Designing a minibinder for a DUF4265 domain-containing protein

This site on a DUF4265 domain-containing protein poses a mixed chemical problem. A binder must cover aromatic rings and prolines, satisfy the backbone hydrogen bonds of a strand edge, and accommodate the acidic and basic side chains around them.

Target sequence: MTPPAHAWVALEQDEDGYPPFEAERLDVEVRHDGACTVLAVPVFTSGIAVDDIVSVVQVEDDDRWWVTGVLLASGRGTARIAPLGSTTTAQVVAELAAHGCVATATEHGLVTADLPADVDGAALAELLDTGSASGRWQFDLGVEPG

Starting binder, 64 residues: KGFDGLEFNDDPEFIKKFIEKLKRKLKDEFKDIVKNINVEKMDIEELIIILILLYFLYKQLKKR

Structure prediction before any mutation:
Amino acid sequence: MTPPAHAWVALEQDEDGYPPFEAERLDVEVRHDGACTVLAVPVFTSGIAVDDIVSVVQVEDDDRWWVTGVLLASGRGTARIAPLGSTTTAQVVAELAAHGCVATATEHGLVTADLPADVDGAALAELLDTGSASGRWQFDLGVEPG
Amino acid sequence: KGFDGLEFNDDPEFIKKFIEKLKRKLKDEFKDIVKNINVEKMDIEELIIILILLYFLYKQLKKR
């Protein structure tokens, strides 16, 4: 029995305070060596993808485990998509699946996508850019696959 | 609680002010998206979703 654990990533703000978020929690699986495997696509964190192995620490007076770095990149990428107008989360999930990407509709109307390391990056970029230009969604790549 | 995996200042007045600041930065490049955002009647979950959307646009603007 080893339920999923949590590790937190401190989010960096620029000099104007963007983004106004301090930290994001990631679902992880704790390894025997104390490092963690990332289980889910982050919403705000950049540079960390599903199946990455990350280092963590617990500092004094804080119950939370904090990510300190990526020890081994999985090669997977991440995308975060906010549908606009009449575009539904189900449509976004289906379009990403047609390109070999596993996507999840969150309960808040966002879509997170796990991008395989071998995905056709040019086709995916064309899909995402075309949807953004036509007002169907806005998106962010947290990690480029490959 | 819509975003329990995210630590931030969840005062609605702070969030509304931050959204208005983002809208001003984005209005020249993303006018059609920004003009339809009215925060006065939104609850906290709606405000956070809008903030996420606008933050994605802000990142695109900064890449230029």
């Amino acid at each position: 029995m080893t339920p999923p654990a949590h590790a937190w990533v401190a989010l960096e703000q620029d000099e104007d305070g963007y983004p106004p978020f301090e930290a994001e929690r990631l679902d992880v699986e704790v390894r025997h060596d104390g490092a963690c495997t990332v289980l889910a696509v982050p919403v705000f964190t950049s540079g960390i993808a599903v199946d990455d192995i990350v280092s963590v620490v617990q500092v004094e007076d804080d119950d939370r485990w904090w990510v300190t770095g990526v020890l081994l990149a999985s090669g997977r990428g991440t995308a975060r998509i906010a549908p606009l107008g009449s575009t539904t989360t189900a449509q976004v999930v289906a379009e990403l699946a047609a390109h070999g990407c596993v996507a999840t509709a969150t309960e808040h109307g966002l879509v997170t996508a796990d991008l395989p390391a071998d995905v056709d990056g040019a086709a995916l970029a064309e899909l995402l850019d075309t949807g953004s230009a036509s007002g169907r969604w806005q998106f962010d790549l947290g990690v480029e696959p490959g | 609680k819509g975003f329990d995996g995210l630590e931030f200042n969840d005062d609605p007045e702070f969030i509304k002010k931050f959204i208005e600041k983002l809208k001003r930065k984005l209005k020249d490049e993303f006018k059609d998206i920004v003009k339809n955002i009215n925060v006065e009647k939104m609850d906290i979950e709606e405000l956070i979703i809008i903030l996420i959307l606008l933050y994605f646009l802000y990142k695109q603007l900064k890449k230029r």

The starting binder pairs its backbone with target E22, A23 and R25, rests its first helix on the target loop around Y18, and runs its third helix from that loop past target F44 to D140. All structures and outcomes here are model predictions, and none comes from an experiment. Each design makes one swap in the binder and is compared with the incumbent, the best design so far.

1. Q: What does Y58E do in the third helix? A: It is predicted to bind worse, and the starting design stays. The tyrosine hydrogen-bonds to target D14 and lies against target Y18. The glutamate cannot be placed reliably, so any explanation is tentative, but it removes a ring and may bring negative charge to an already acidic loop.

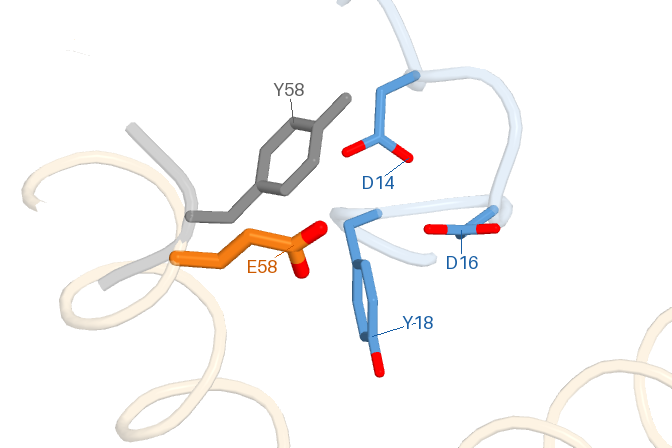
Y58E is shown near target D14, D16 and Y18, with the old side chain gray, the new one orange and target residues blue. Throughout, dashed lines are the polar contacts of just the one model drawn; the text follows the consensus of the predictions, so the two can differ.

2. Q: How does D4Q fare in the loop between the binder's strands? A: It scores level with the incumbent and is not kept. Aspartate forms a salt bridge with target R25, whereas glutamine leans on target E107. The salt bridge seems dispensable, or else the new contact offsets its loss.

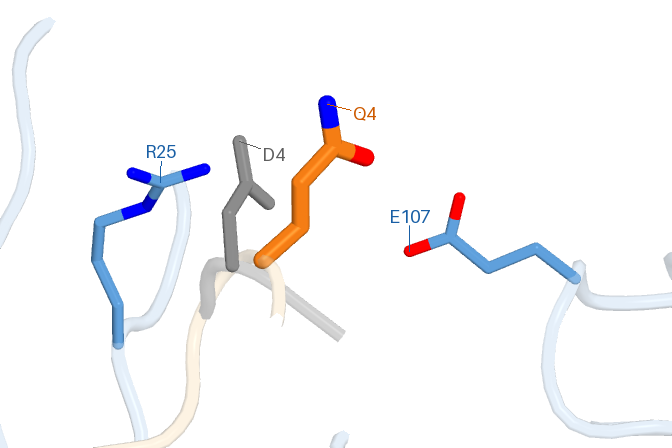
D4Q is shown with target R25 and E107.

3. Q: What follows from G2L in the first strand? A: The swap is expected to enhance affinity, and this design becomes the incumbent. Glycine's backbone hydrogen bond to target H108 disappears, and leucine finds no lasting partner. Elsewhere, binder F3 meets target E107 and binder I33 meets target L84, so the benefit may be indirect.

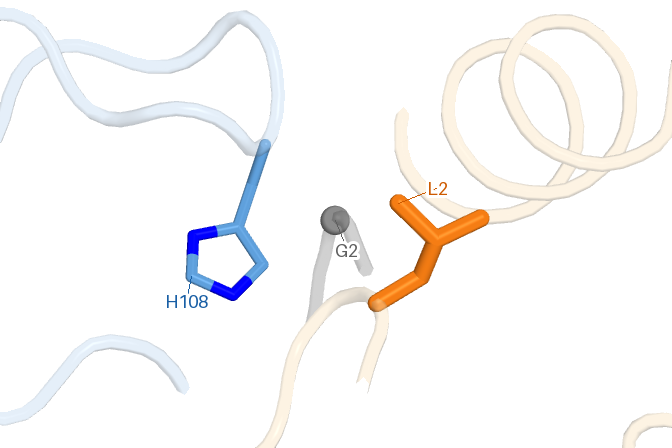
G2L is shown with target H108.

4. Q: What happens with F56Y in the third helix? A: Predicted binding is about unchanged, so phenylalanine stays. Its ring sits among target R80, A82, L110 and D140. Tyrosine gives up A82 but hydrogen-bonds to the backbone of target V43, which may just repay the cost of burying a hydroxyl.

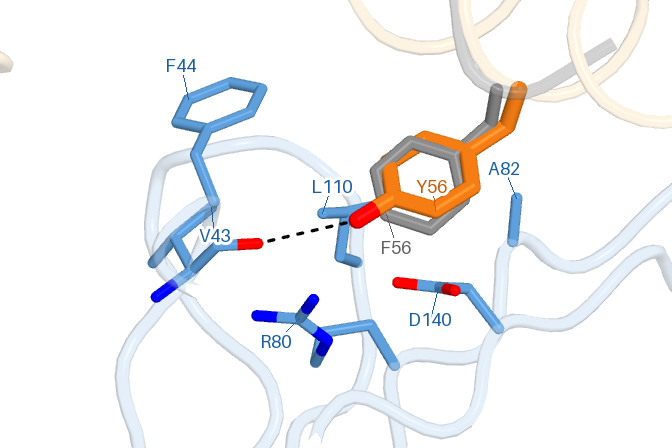
F56Y is shown among target V43, F44, R80, A82, L110 and D140.

5. Q: How does F30I fare in the loop after the first helix? A: It brings a large predicted loss and is dropped. Phenylalanine only grazes target Q138, and isoleucine makes no consistent contact, which hardly explains so large an effect. Binder F3, D4 and I33 also lose contacts, so the ring may support the binder's own shape.

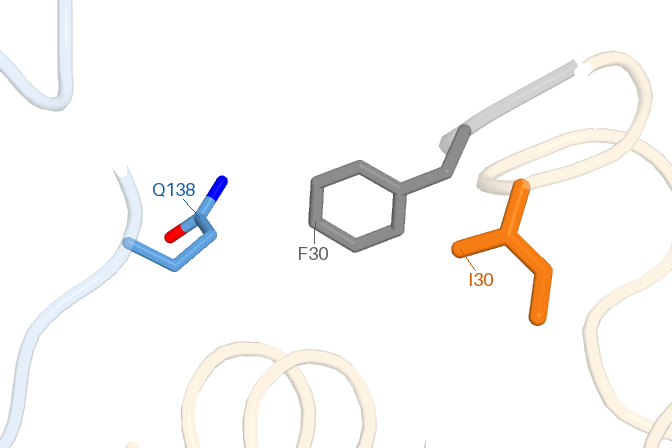
F30I is shown beside target Q138.

6. Q: What does Q60R do near the end of the third helix? A: The design scores far below the incumbent, which stays. Glutamine touches and hydrogen-bonds to target Q138. Arginine touches target Q138 and F139 but lacks that bond. A long, positive side chain with no salt bridge may suit this spot poorly.

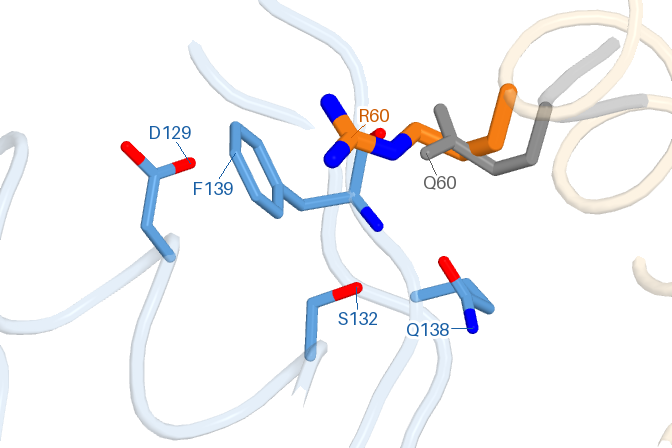
Q60R is shown with target D129, S132, Q138 and F139.

7. Q: What comes of E7R, a charge reversal in the second strand? A: It is predicted to bind far worse, so glutamate stays. Backbone pairing with target E22 and A23 survives, and arginine even forms a salt bridge with E22. However, the original bridge to target R64 gives way to two neighboring positive charges, a repulsion that probably outweighs the new attraction.

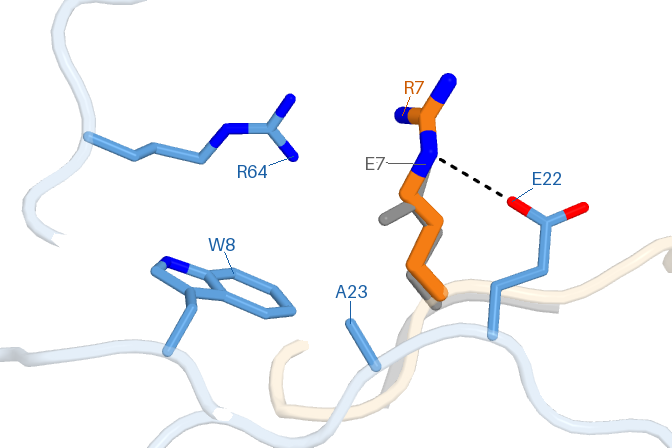
E7R is shown with target W8, E22, A23 and R64.

8. Q: How does D4G fare between the strands? A: It gives a predicted gain, making G2L+D4G the incumbent. Aspartate's salt bridge and backbone hydrogen bond to target R25 are replaced by backbone hydrogen bonds to target E107 and H108. Binder L2 now reaches target W8 and R25. Glycine may allow a turn that neither aspartate nor glutamine adopts easily.

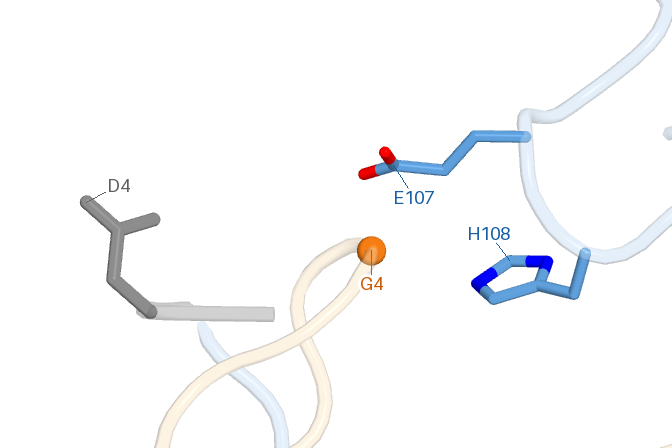
D4G is shown with target E107 and H108, the old binder laid onto the new pose.

9. Q: What does K21R do in the first helix? A: It is expected to reduce affinity sharply and is discarded. Lysine hydrogen-bonds to the backbone of target D16 and lies along target Y18, while arginine only brushes them. Since the charge is the same, the likely difficulty is fitting arginine's broad, flat tip.

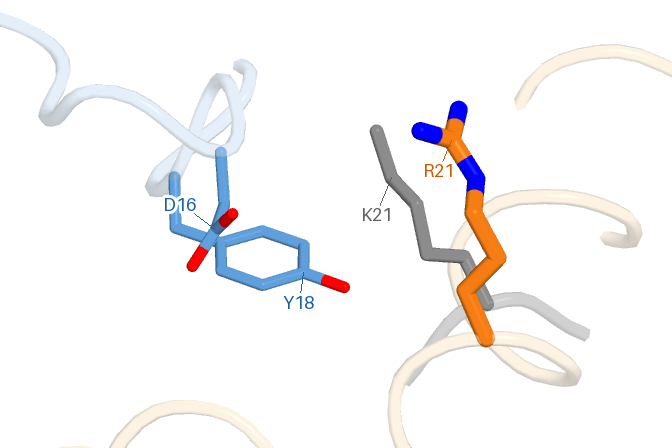
K21R is shown with target D16 and Y18.

10. Q: What follows from L57M in the third helix? A: The design scores below the incumbent, and leucine stays. Leucine rests against target Q138, whereas methionine contacts target L84 instead. That hydrophobic pairing looks reasonable, so the contacts leave the result unclear, though ordering a more flexible side chain may carry a cost.

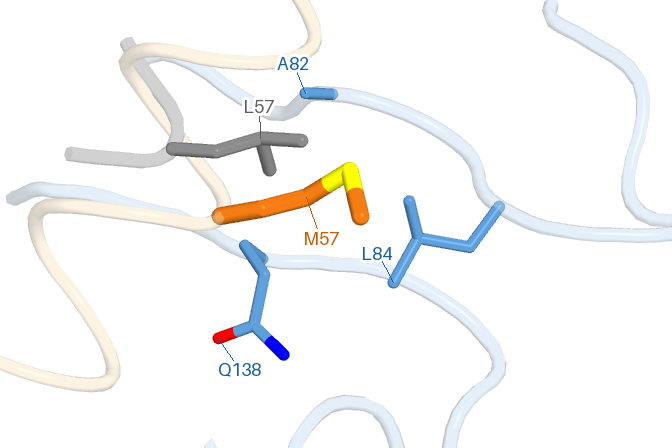
L57M is shown with target A82, L84 and Q138.

11. Q: How does I52M fare in the same helix? A: A large predicted loss leaves the incumbent in place. Isoleucine fits against target F21, F44 and H108, and methionine exchanges F44 for target L110. Both side chains are hydrophobic, which suggests that the compact, branched shape matters among these rings.

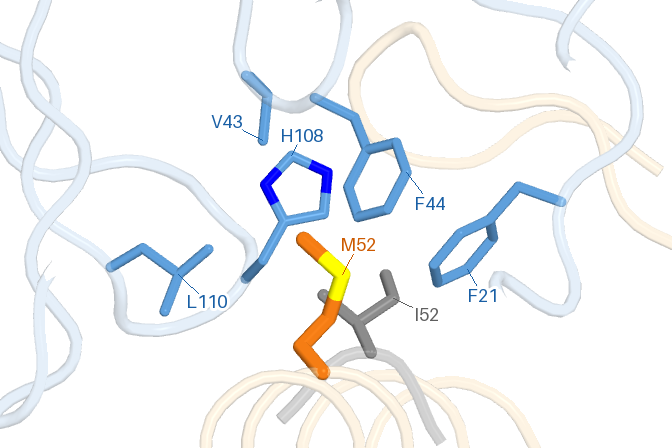
I52M is shown among target F21, V43, F44, H108 and L110.

12. Q: What happens with F18L in the first helix? A: It is predicted to bind worse and is not kept. Phenylalanine spans target G17, Y18 and P20, but leucine reaches only P20. Binder K21 also loses its hydrogen bond to the target D16 backbone. The broad ring probably helps seat the helix on this loop.

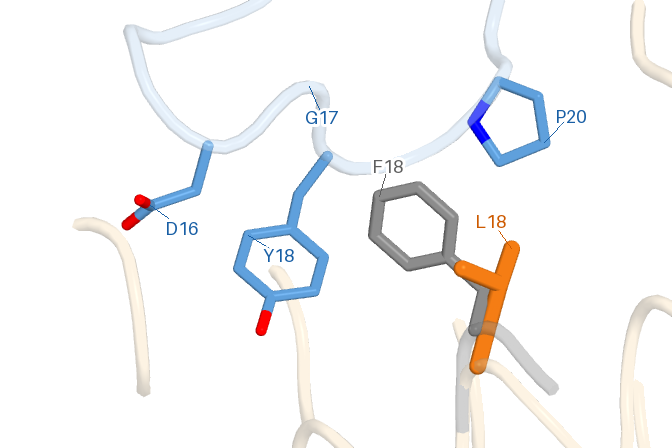
F18L is shown with target D16, G17, Y18 and P20.

13. Q: What does L51F do in the third helix? A: It scores far below the incumbent, so leucine stays. Leucine contacts target P20 and F21, and phenylalanine extends to target Y18 and P19 as well. Meanwhile, binder Y55 loses target P20 and F21. The added ring may gain its surface by crowding out a neighbor.

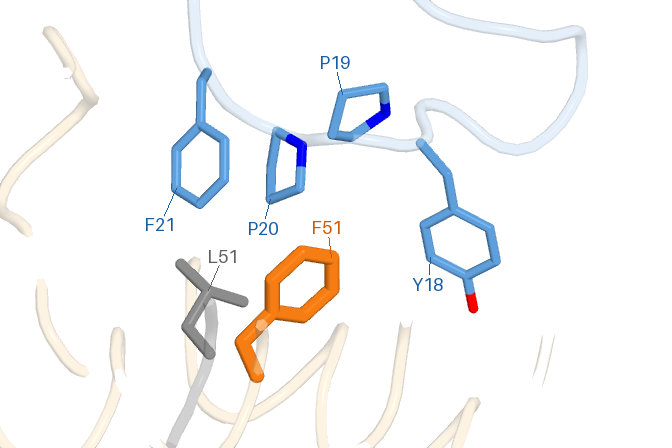
L51F is shown with target Y18, P19, P20 and F21.

14. Q: What comes of Q60D? A: It is expected to reduce affinity and is set aside. In this incumbent, glutamine lies along target Q138, F139 and D140. Aspartate retains only Q138, though it adds a hydrogen bond there. Its negative charge may be unwelcome near target D140, and the arginine result suggests that neither charge suits this position.

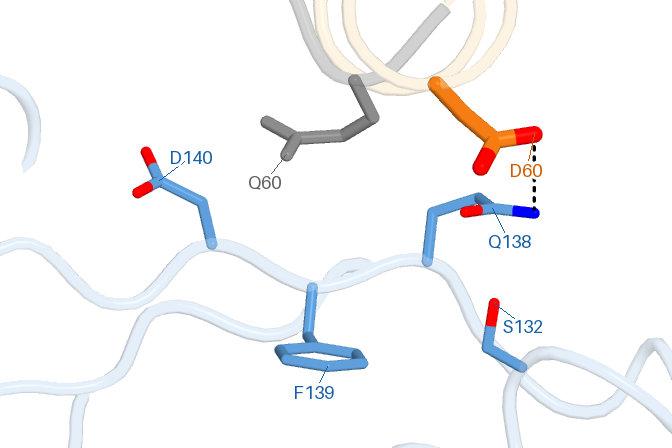
Q60D is shown with target S132, Q138, F139 and D140.

15. Q: How does Y58W fare? A: The result is a predicted loss, and tyrosine stays. Both rings rest on target Y18, and binder K25 gains contact with it too, so the contacts do not explain the outcome. Taken with Y58E, it suggests that tyrosine's particular size and shape matter.

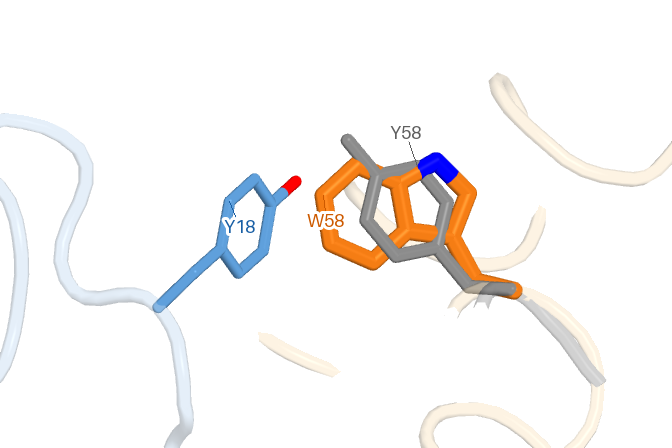
Y58W is shown beside target Y18.

16. Q: What does Q60V do? A: It is predicted to bind better, and G2L+D4G+Q60V becomes the incumbent. Valine keeps glutamine's contact with target Q138 but gives up target F139 and D140. Elsewhere, binder E7 hydrogen-bonds to target W8 and binder I52 reaches target L110. With arginine and aspartate both disfavored, a small, nonpolar side chain may help by being cheaper to shield from water.

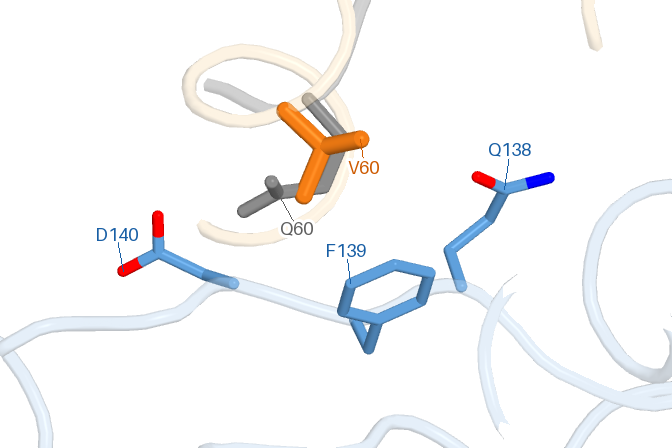
Q60V is shown with target Q138, F139 and D140.

17. Q: What follows from L51W? A: The design is predicted to bind far worse and is dropped. Like phenylalanine, tryptophan adds target Y18 and P19 to leucine's contacts with P20 and F21. Binder Y55 again loses target P20, and binder F18 loses target G17. Both aromatic swaps point to limited room here.

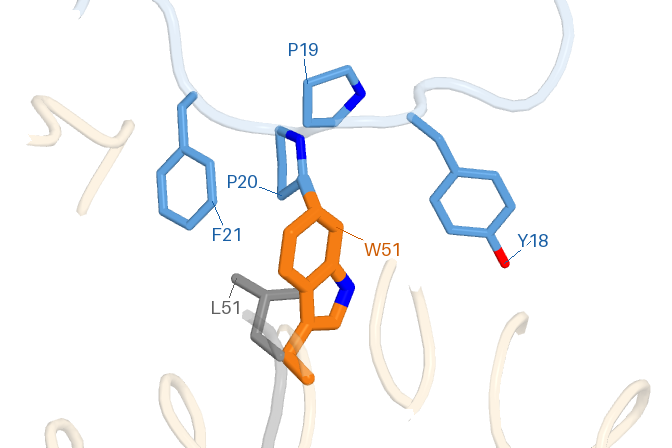
L51W is shown with target Y18, P19, P20 and F21.

18. Q: How does F56Y fare on the present incumbent? A: This time it scores far below, so phenylalanine stays. Its ring now contacts target F44, R80, I81, A82, L110, F139 and D140. Tyrosine loses I81 and hydrogen-bonds to the backbones of target R80 and D140, while binder I49 loses target H108 and binder I52 loses target L110. The swap is neutral before D4G+Q60V, so those changes together may leave a snugger fit that the hydroxyl disturbs.

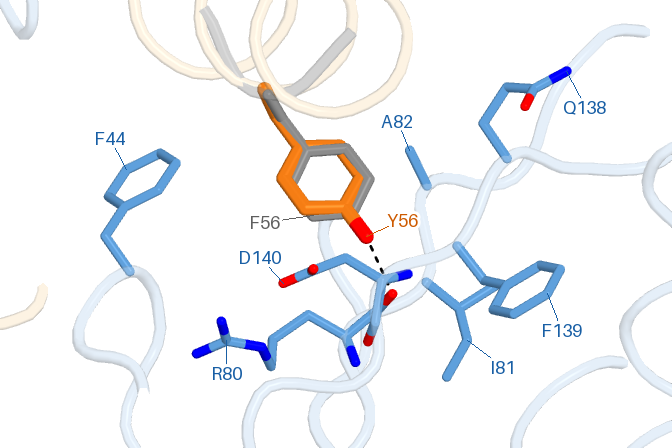
F56Y is shown among target F44, R80, I81, A82, Q138, F139 and D140.

The best design overall is G2L+D4G+Q60V. It is predicted to bind far better than the start, and its interface is modelled with confidence.

Final binder: KLFGGLEFNDDPEFIKKFIEKLKRKLKDEFKDIVKNINVEKMDIEELIIILILLYFLYKVLKKR

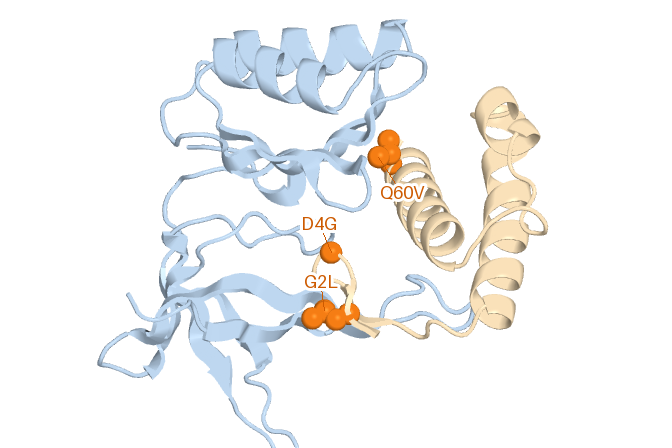
The whole final complex is shown with the target pale blue, the binder pale orange and the side chains that differ from the start as orange spheres.

Along the target's strand edge, the predictions favor backbone pairing through binder G5 and E7, with the glutamate also meeting target R64. They favor leucine at binder position 2 and glycine at position 4, beside target E107.

Over the target loop from D16 to F21, they favor the rings of binder F18 and Y58, lysine at position 21 and leucine at position 51. Binder Y55 also covers much of this loop, although no swap tests it. Around target F44 and L110, they favor branched I52 and the plain ring of F56 on the binder. Near target Q138, they favor binder F30, L57 and a small, uncharged V60.

The predictions advise against arginine at binder positions 7 and 21, either charge at 60, methionine at 52 or 57, aromatic bulk at 51 and an added hydroxyl at 56 in this design. They also disfavor the replacements tried for the rings at 18, 30 and 58. In these models, the target rewards side chains that fit alongside their neighbors more than those that simply touch more of its surface.